Q: The target is 6,7-dimethyl-8-ribityllumazine synthase from Alphaproteobacteria: MDKNNKKILIVTSRFYNEISADLEKETIKTLEYNNYEFDIISVPGAFEVPAVIAVSAQNNNNKYLGYIALGCVIRGETSHYDYVCKESARALMSISLKGVAIGYGILTCENKEQAIKRSKPDGLNKGQAAALACISMINTLAKFKND

The starting design is a 94-residue minibinder: SGLTVEELVEILMDRVENEGVDFVEAFIDLFDDMYEAADTVDFELNDVFAGANLFIAILREAMKKGLLENVTPEDRQKMRDAFDRFVDKVIDQQ

Folding the sequences together gives this model.
């Protein structure tokens, strides 16, 4: 197998620097422990994440086995919170239905304290959870590959 | 429950192949059960994406087994609607 067939694209919105640093660090740590390579692309906000994943998946040429969406949206600090959260998740779901493995790590939070608890390695470690979800979905889709 | 996507595909196919359940009905029943489970199970958004993988895995397996040949466009819409109801419920709970 081509070594590039073990590569995952991380698409990250870094609006909250400290939270994003924890998410990315733990995502990368998890991928490396499981012998995956990765690339990272940053985007201005969570709403831009699905479009980057869609374009990459459409033009993939077997470069990426899967994708990880990282970001943080906090009610009252992000304009149109409900719209951004629901529409980004729905857009990612639509891409996933095309047979694209996606690990979801966009934190949708009521406040910053909640976001910190979810991103911290000794908290809920959602960066690790997103990476593990992506890996699990890659393995599932490989099991049921459509040739 | 704690069933994997792989196990759920196998259970659904067993209902169709060995119990004679109609494929479209079995598909819709599965996602209706997941919709009902969302009342008591705290699904996360990664579970929605696992659900999308389940949807794809079922369709790929059904294609291999020839189960899609008699599935009408109306049936495909009903199947998609059942999945979308589950997705919308979990998204709205977040």
């Amino acid at each position: 197998m081509d070594k590039n067939n073990k590569k995952i694209l991380i698409v990250t919105s870094r609006f909250y620097n400290e939270i994003s640093a924890d998410l990315e660090k733990e995502t990368i740590k998890t991928l490396e422990y499981n012998n995956y390579e990765f690339d990272i692309i940053s985007v201005p906000g969570a709403f831009e994440v699905p479009a980057v994943i869609a374009v990459s998946a459409q033009n993939n040429n077997n470069k990426y086995l899967g994708y990880i969406a990282l970001g943080c949206v906090i009610r009252g600090e992000t304009s149109h919170y409900d719209y951004v959260c629901k529409e980004s998740a729905r857009a990612l779901m639509s891409i996933s239905l095309k047979g694209v493995a996606i690990g979801y790590g966009i934190l949708t939070c009521e406040n910053k304290e909640q976001a910190i608890k979810r991103s911290k390695p000794d908290g809920l470690n959602k960066g690790q959870a997103a990476a593990l979800a992506c890996i699990s979905m890659i393995n599932t889709l490989a099991k049921f590959k459509n040739d | 429950s704690g069933l994997t996507v792989e196990e759920l595909v196998e259970i659904l196919m067993d209902r169709v192949e060995n119990e004679g359940v109609d494929f479209v009905e079995a598909f819709i029943d599965l996602f209706d059960d997941m919709y009902e489970a969302a009342d008591t199970v705290d699904f996360e958004l990664n579970d929605v994406f696992a659900g999308a993988n389940l949807f794809i895995a079922i369709l790929r397996e059904a294609m291999k087994k020839g189960l899609l040949e008699n599935v009408t466009p109306e049936d495909r819409q009903k199947m998609r609607d059942a999945f979308d109801r589950f997705v919308d419920k979990v998204i709205d709970q977040q």

Where do they meet?

A: Binder helix 3 lies across a largely hydrophobic patch formed by the target's Met93, Leu97, Tyr104 and Met137. Helix 1 reaches target Phe144, while helix 4 pairs acidic side chains with target Lys86 and Arg90. All structures and outcomes here are computed, not measured. Each trial mutates the parent sequence, meaning the best binder so far, and is compared with it.

Q: Rate glutamate 6 to arginine with lysine 64 to leucine: helps, hurts, or neutral? Glu6 touches target Phe144 and forms a salt bridge with Lys143; binder Lys64 has no steady partner.

A: It is predicted to hurt badly, leaving no reliable pose. Arginine may repel target Lys143, though neither mutation is tested alone.

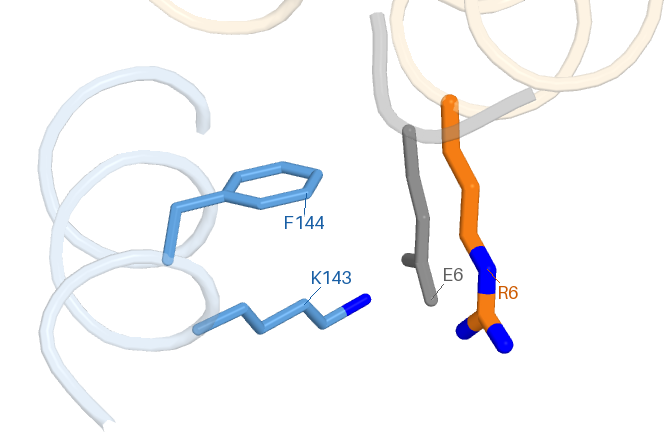
Glutamate 6 to arginine near target Lys143 and Phe144, with the old side chain gray, the new orange and the target blue. Here and below, any dashes link polar atoms that lie close in one sampled model; some don't hold up in repeat predictions, and the text doesn't count them.

Q: Would lysine 64 to histidine with aspartate 88 to asparagine make the binder better? Only Asp88 has a steady contact, a salt bridge to target Arg90.

A: Probably not; it looks worse, and its placement becomes uncertain. Losing the bridge may contribute, but so may the histidine.

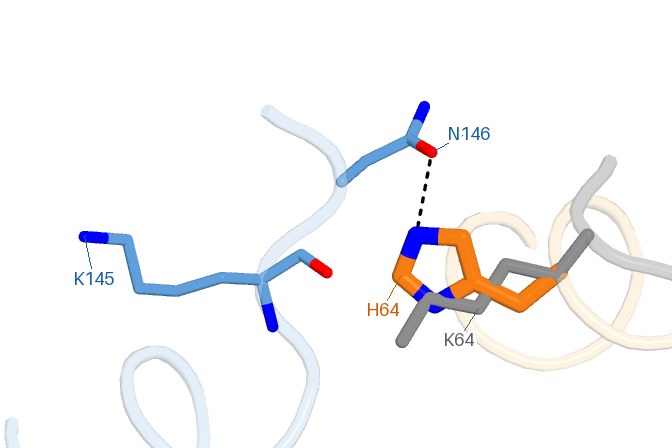
Lysine 64 to histidine, with target Lys145 and Asn146.

Q: Binder Phe49 sits among target Leu92, Met93, Ser96, Tyr104 and Met137. After phenylalanine 49 to alanine, how well does it bind?

A: Probably less well, with no clear pose predicted. A methyl group presumably cannot fill the ring's hydrophobic space.

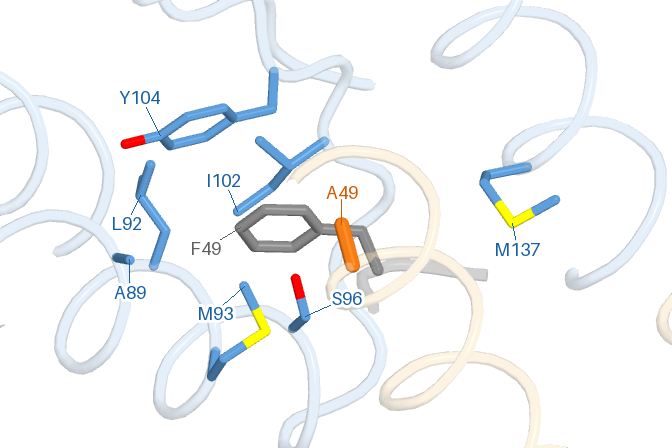
Phenylalanine 49 to alanine amid target Leu92, Met93, Tyr104 and Met137.

Q: Rate arginine 60 to histidine with isoleucine 91 to aspartate. Arg60 hydrogen-bonds to the target's Phe144 backbone, and Ile91 rests against target Lys86 and Ala89.

A: The pair is predicted to hurt greatly, and no dependable pose emerges. Histidine may fall short of the backbone, and aspartate puts charge into a nonpolar contact.

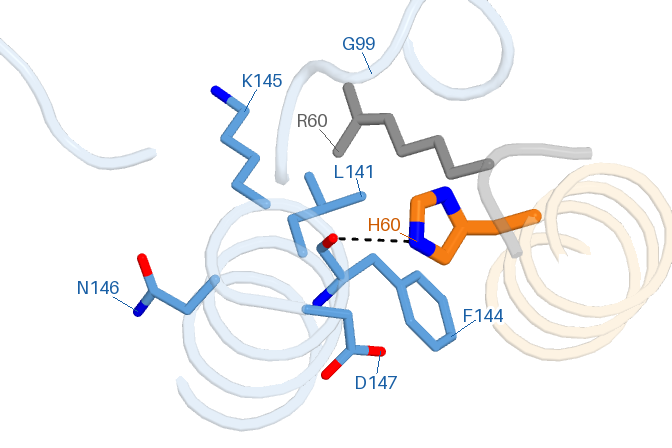
Arginine 60 to histidine near target Leu141, Phe144 and Asn146.

Q: Would leucine 45 to methionine improve things? Leu45, early in helix 3, leans on target Tyr104.

A: Probably yes, by a large margin, and this becomes the parent sequence. Met45 touches the same tyrosine; its flexible, sulfur-containing chain may fit the ring better.

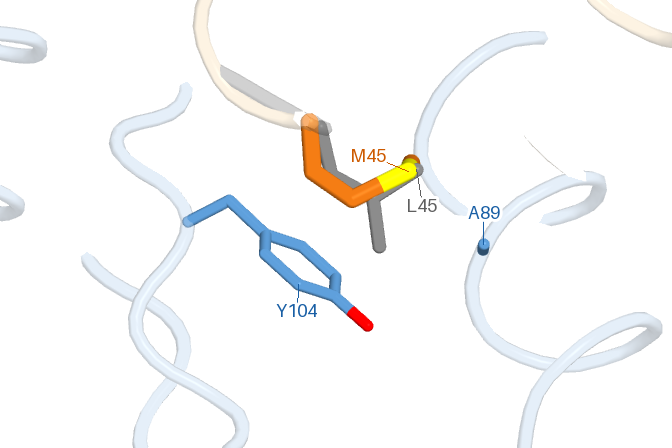
Leucine 45 to methionine beside target Ala89 and Tyr104.

Q: Binder Phe55 contacts target Leu97. How is binding after phenylalanine 55 to aspartate?

A: Predicted to be about the same, so the parent stays. Asp55 still meets that leucine, and binder Val48 picks up target Met93. The ring seems dispensable.

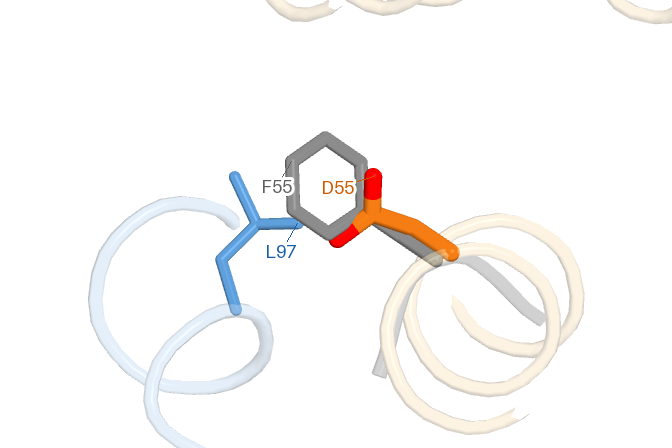
Phenylalanine 55 to aspartate beside target Leu97.

Q: Rate phenylalanine 55 to tyrosine, at that same contact, with methionine 63 to glutamate. Met63 only grazes target Asn146.

A: It helps in the prediction, and both are carried forward. The contacts are unchanged and don't explain the gain, which could come from either mutation.

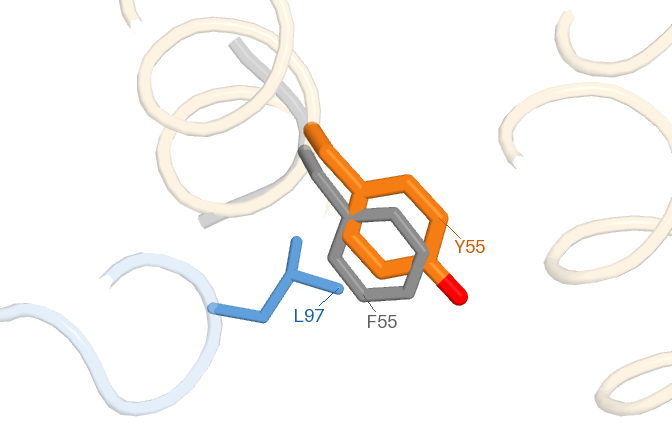
Phenylalanine 55 to tyrosine beside target Leu97.

Q: Would asparagine 46 to glutamine with arginine 60 to tyrosine be better? Asn46 hydrogen-bonds to the target's Tyr104 backbone and touches Ala133; Arg60 bonds to the target's Phe144 backbone and touches Asn146.

A: Probably not; it looks far worse. Gln46 bonds to the backbones of target Tyr104 and Lys126, while Tyr60 lies against target Lys143 and Phe144 without the old bond. The binder shifts and helix 1 loses contacts, which gains elsewhere apparently cannot offset.

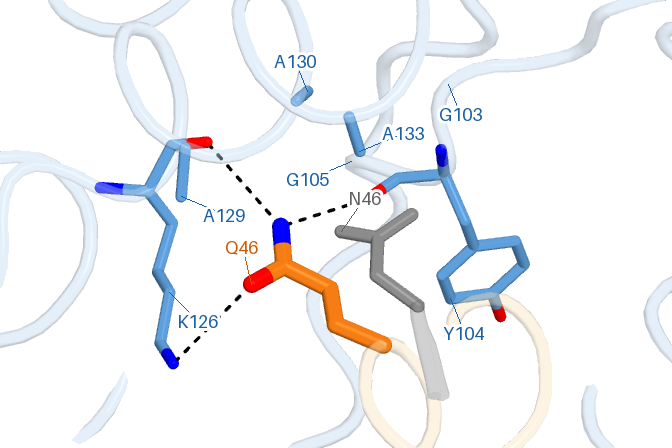
Asparagine 46 to glutamine near target Tyr104, Lys126 and Ala133.

Q: How well does it bind after methionine 45 to leucine with isoleucine 91 to glutamine? Met45 touches target Tyr104, and Ile91 target Lys86 and Ala89.

A: Less well, by prediction. Leu45 keeps its partner; Gln91 bonds to the target's Lys86 backbone but leaves Ala89. Since leucine already ranks below methionine at 45, the reversal likely contributes.

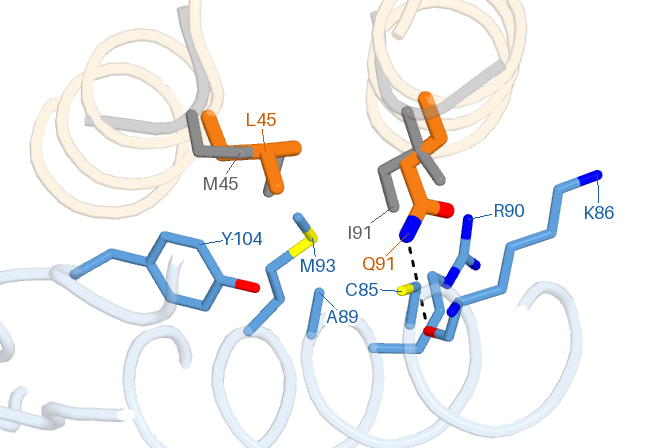
Methionine 45 to leucine and isoleucine 91 to glutamine, with target Lys86, Ala89 and Tyr104.

Q: Rate alanine 57 to phenylalanine with glutamate 61 to alanine. Ala57 sits against target Phe144, which Glu61 just brushes.

A: It is expected to hurt. Phe57 touches that ring, but binder Glu6 and Val9 lose it, and Ala61 has no steady partner. Added bulk may crowd out helix 1.

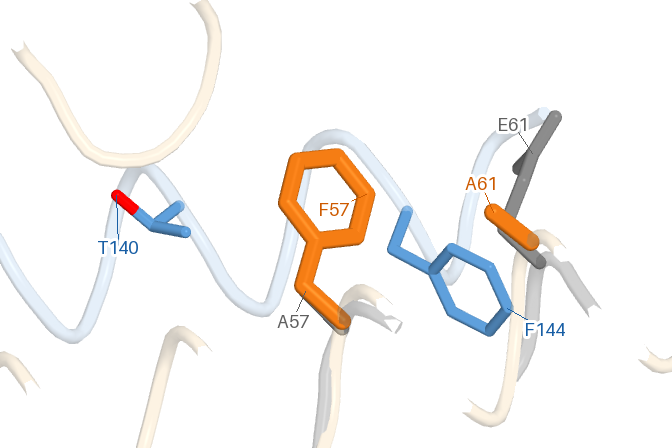
Alanine 57 to phenylalanine and glutamate 61 to alanine, with target Thr140 and Phe144.

Q: Would asparagine 46 to methionine with phenylalanine 83 to glutamate help? Asn46 bonds to the target's Tyr104 backbone; Phe83, on helix 4, covers target Met93 and Leu97.

A: Probably not; it looks much worse, without a trustworthy pose. Methionine's side chain cannot replace the amide's bond, and glutamate likely suits that greasy patch poorly.

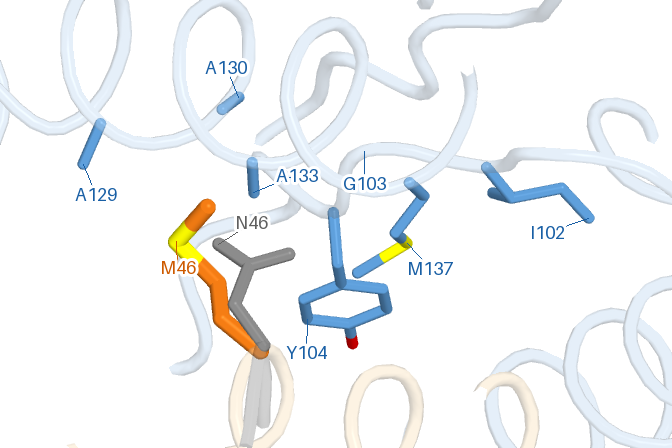
Asparagine 46 to methionine, overlaid on the parent's pose, near target Tyr104 and Ala133.

Q: Binder Val9, on helix 1, touches target Phe144. How is binding after valine 9 to lysine?

A: Predicted to be far weaker. Lys9 hardly reaches the ring, and binder Asn53 and Arg60 lose their bonds to the target backbone. A charge here probably unsettles the hydrophobic cluster.

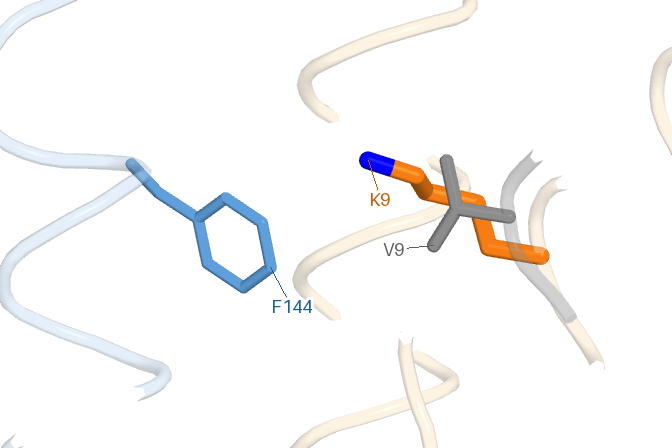
Valine 9 to lysine beside target Phe144.

Q: Rate alanine 52 to valine. Ala52 lies against target Ser96 and Leu97.

A: It is predicted to hurt severely. Val52 adds target Met93, but binder Phe83 loses that residue and binder Arg80 loses target Leu97. Despite some new contacts elsewhere, the branched side chain seems to wedge its neighbors away.

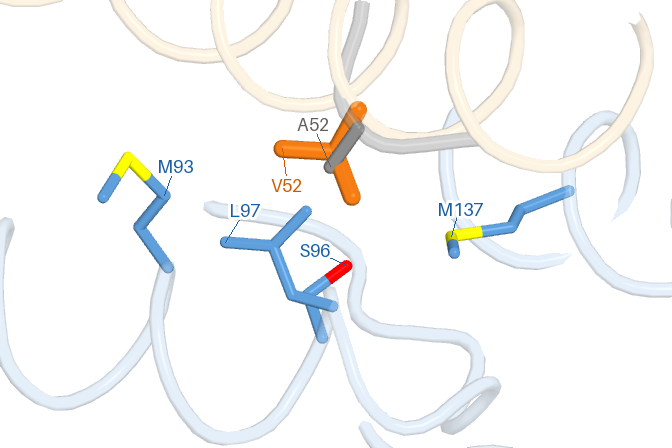
Alanine 52 to valine among target Met93, Ser96 and Leu97.

Q: Would asparagine 46 to alanine with alanine 57 to leucine be an improvement? The old residues meet target Tyr104 and Phe144, respectively.

A: Probably not; it looks far worse. Ala46 loses the backbone bond, Leu57 only skims target Lys143 and Phe144, and helix 1 sheds contacts. The missing bond and crowding at 57 may both matter.

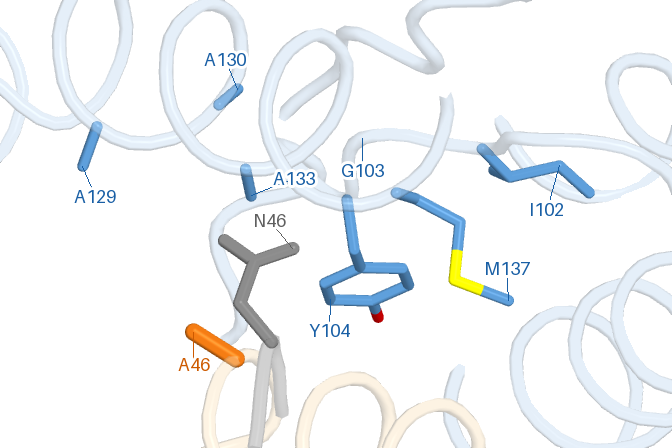
Asparagine 46 to alanine near target Tyr104 and Ala133.

Q: How well does it bind after asparagine 53 to threonine with valine 87 to alanine? Asn53 touches target Met137 and Leu141, bonding to the former's backbone; Val87 touches target Met93.

A: Better, by prediction, and both enter the parent sequence. Thr53 drops the bond, keeps both neighbors and adds target Thr140. Ala87 retains its partner, while binder Ile91 and Asp92 gain target Arg90. The helices may settle closer, though neither mutation can be credited alone.

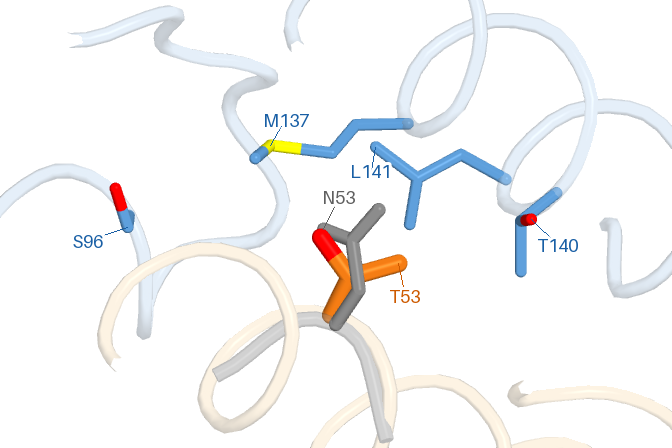
Asparagine 53 to threonine among target Met137, Thr140 and Leu141.

Q: Rate glutamate 61 to leucine. Glu61 now rests on target Phe144.

A: Neutral in the prediction, so it is not kept. Leu61 makes the same contact, suggesting that extra hydrophobicity adds little here.

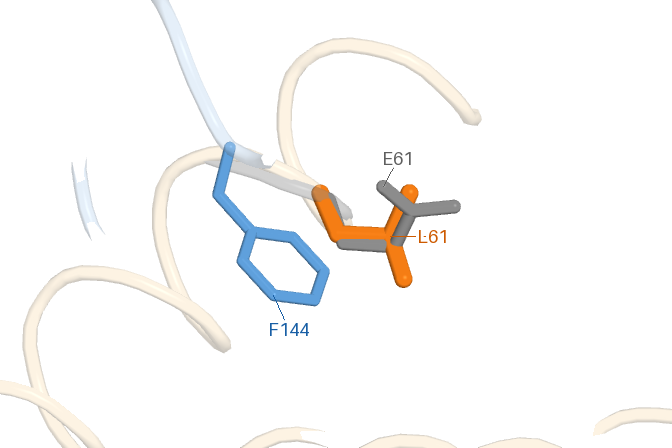
Glutamate 61 to leucine beside target Phe144.

Q: Would valine 9 to leucine with aspartate 88 to leucine make it better? Val9 touches target Phe144, and Asp88 pairs with target Arg90.

A: Probably not; it looks unchanged, and the parent stays. Each leucine touches the old partner, though binder Ile91 loses target Arg90 and both salt bridges to it disappear. Those bridges may be dispensable, unless the mutations offset each other.

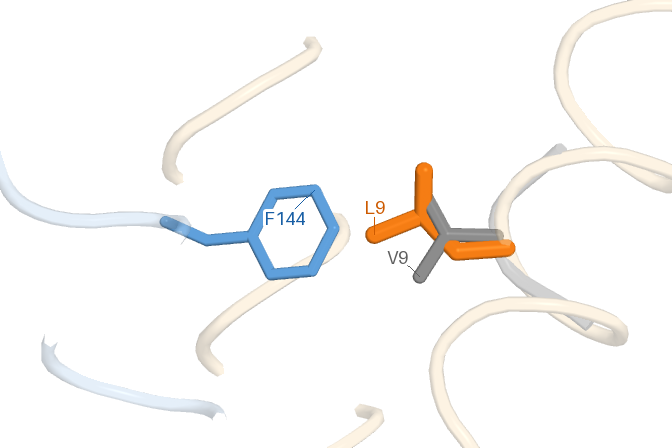
Valine 9 to leucine beside target Phe144.

Q: Which design ranks highest?

A: The one carrying Met45, Thr53, Tyr55, Glu63 and Ala87, which has a confidently predicted interface and ranks far above the start: SGLTVEELVEILMDRVENEGVDFVEAFIDLFDDMYEAADTVDFEMNDVFAGATLYIAILREAEKKGLLENVTPEDRQKMRDAFDRFADKVIDQQ

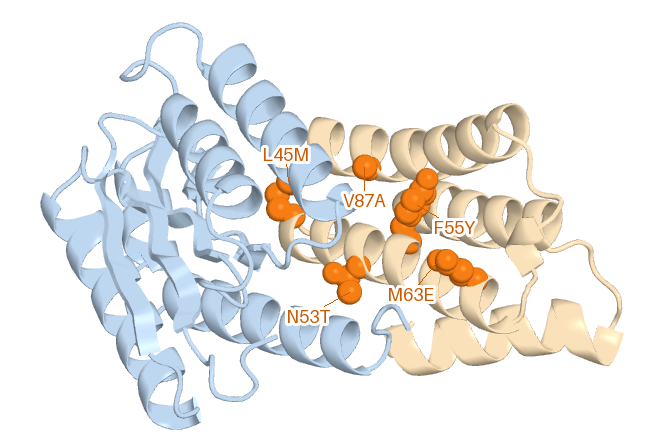
The final complex, with the target pale blue, the binder pale orange and side chains differing from the start as orange spheres.

Q: What does this target want from a binder?

A: Along binder helix 3, the predictions favor methionine at 45 against target Tyr104, a large hydrophobic ring at 49 and a small alanine at 52. On helix 1, they favor a nonpolar residue at 9 against target Phe144.

Paired mutations give less direct support for the binder's Asn46 and Arg60 as partners for the target backbone, a small residue at 57, and hydrophobic Phe83 and Ile91. Thr53 with Ala87, and Tyr55 with Glu63, are favored as pairs, while positions 55 and 61 tolerate quite different side chains.

The predictions argue against charge at 9 and added bulk at 52, and probably against charge at 83 or 91, bulk at 57 and a positive residue at 6 facing target Lys143.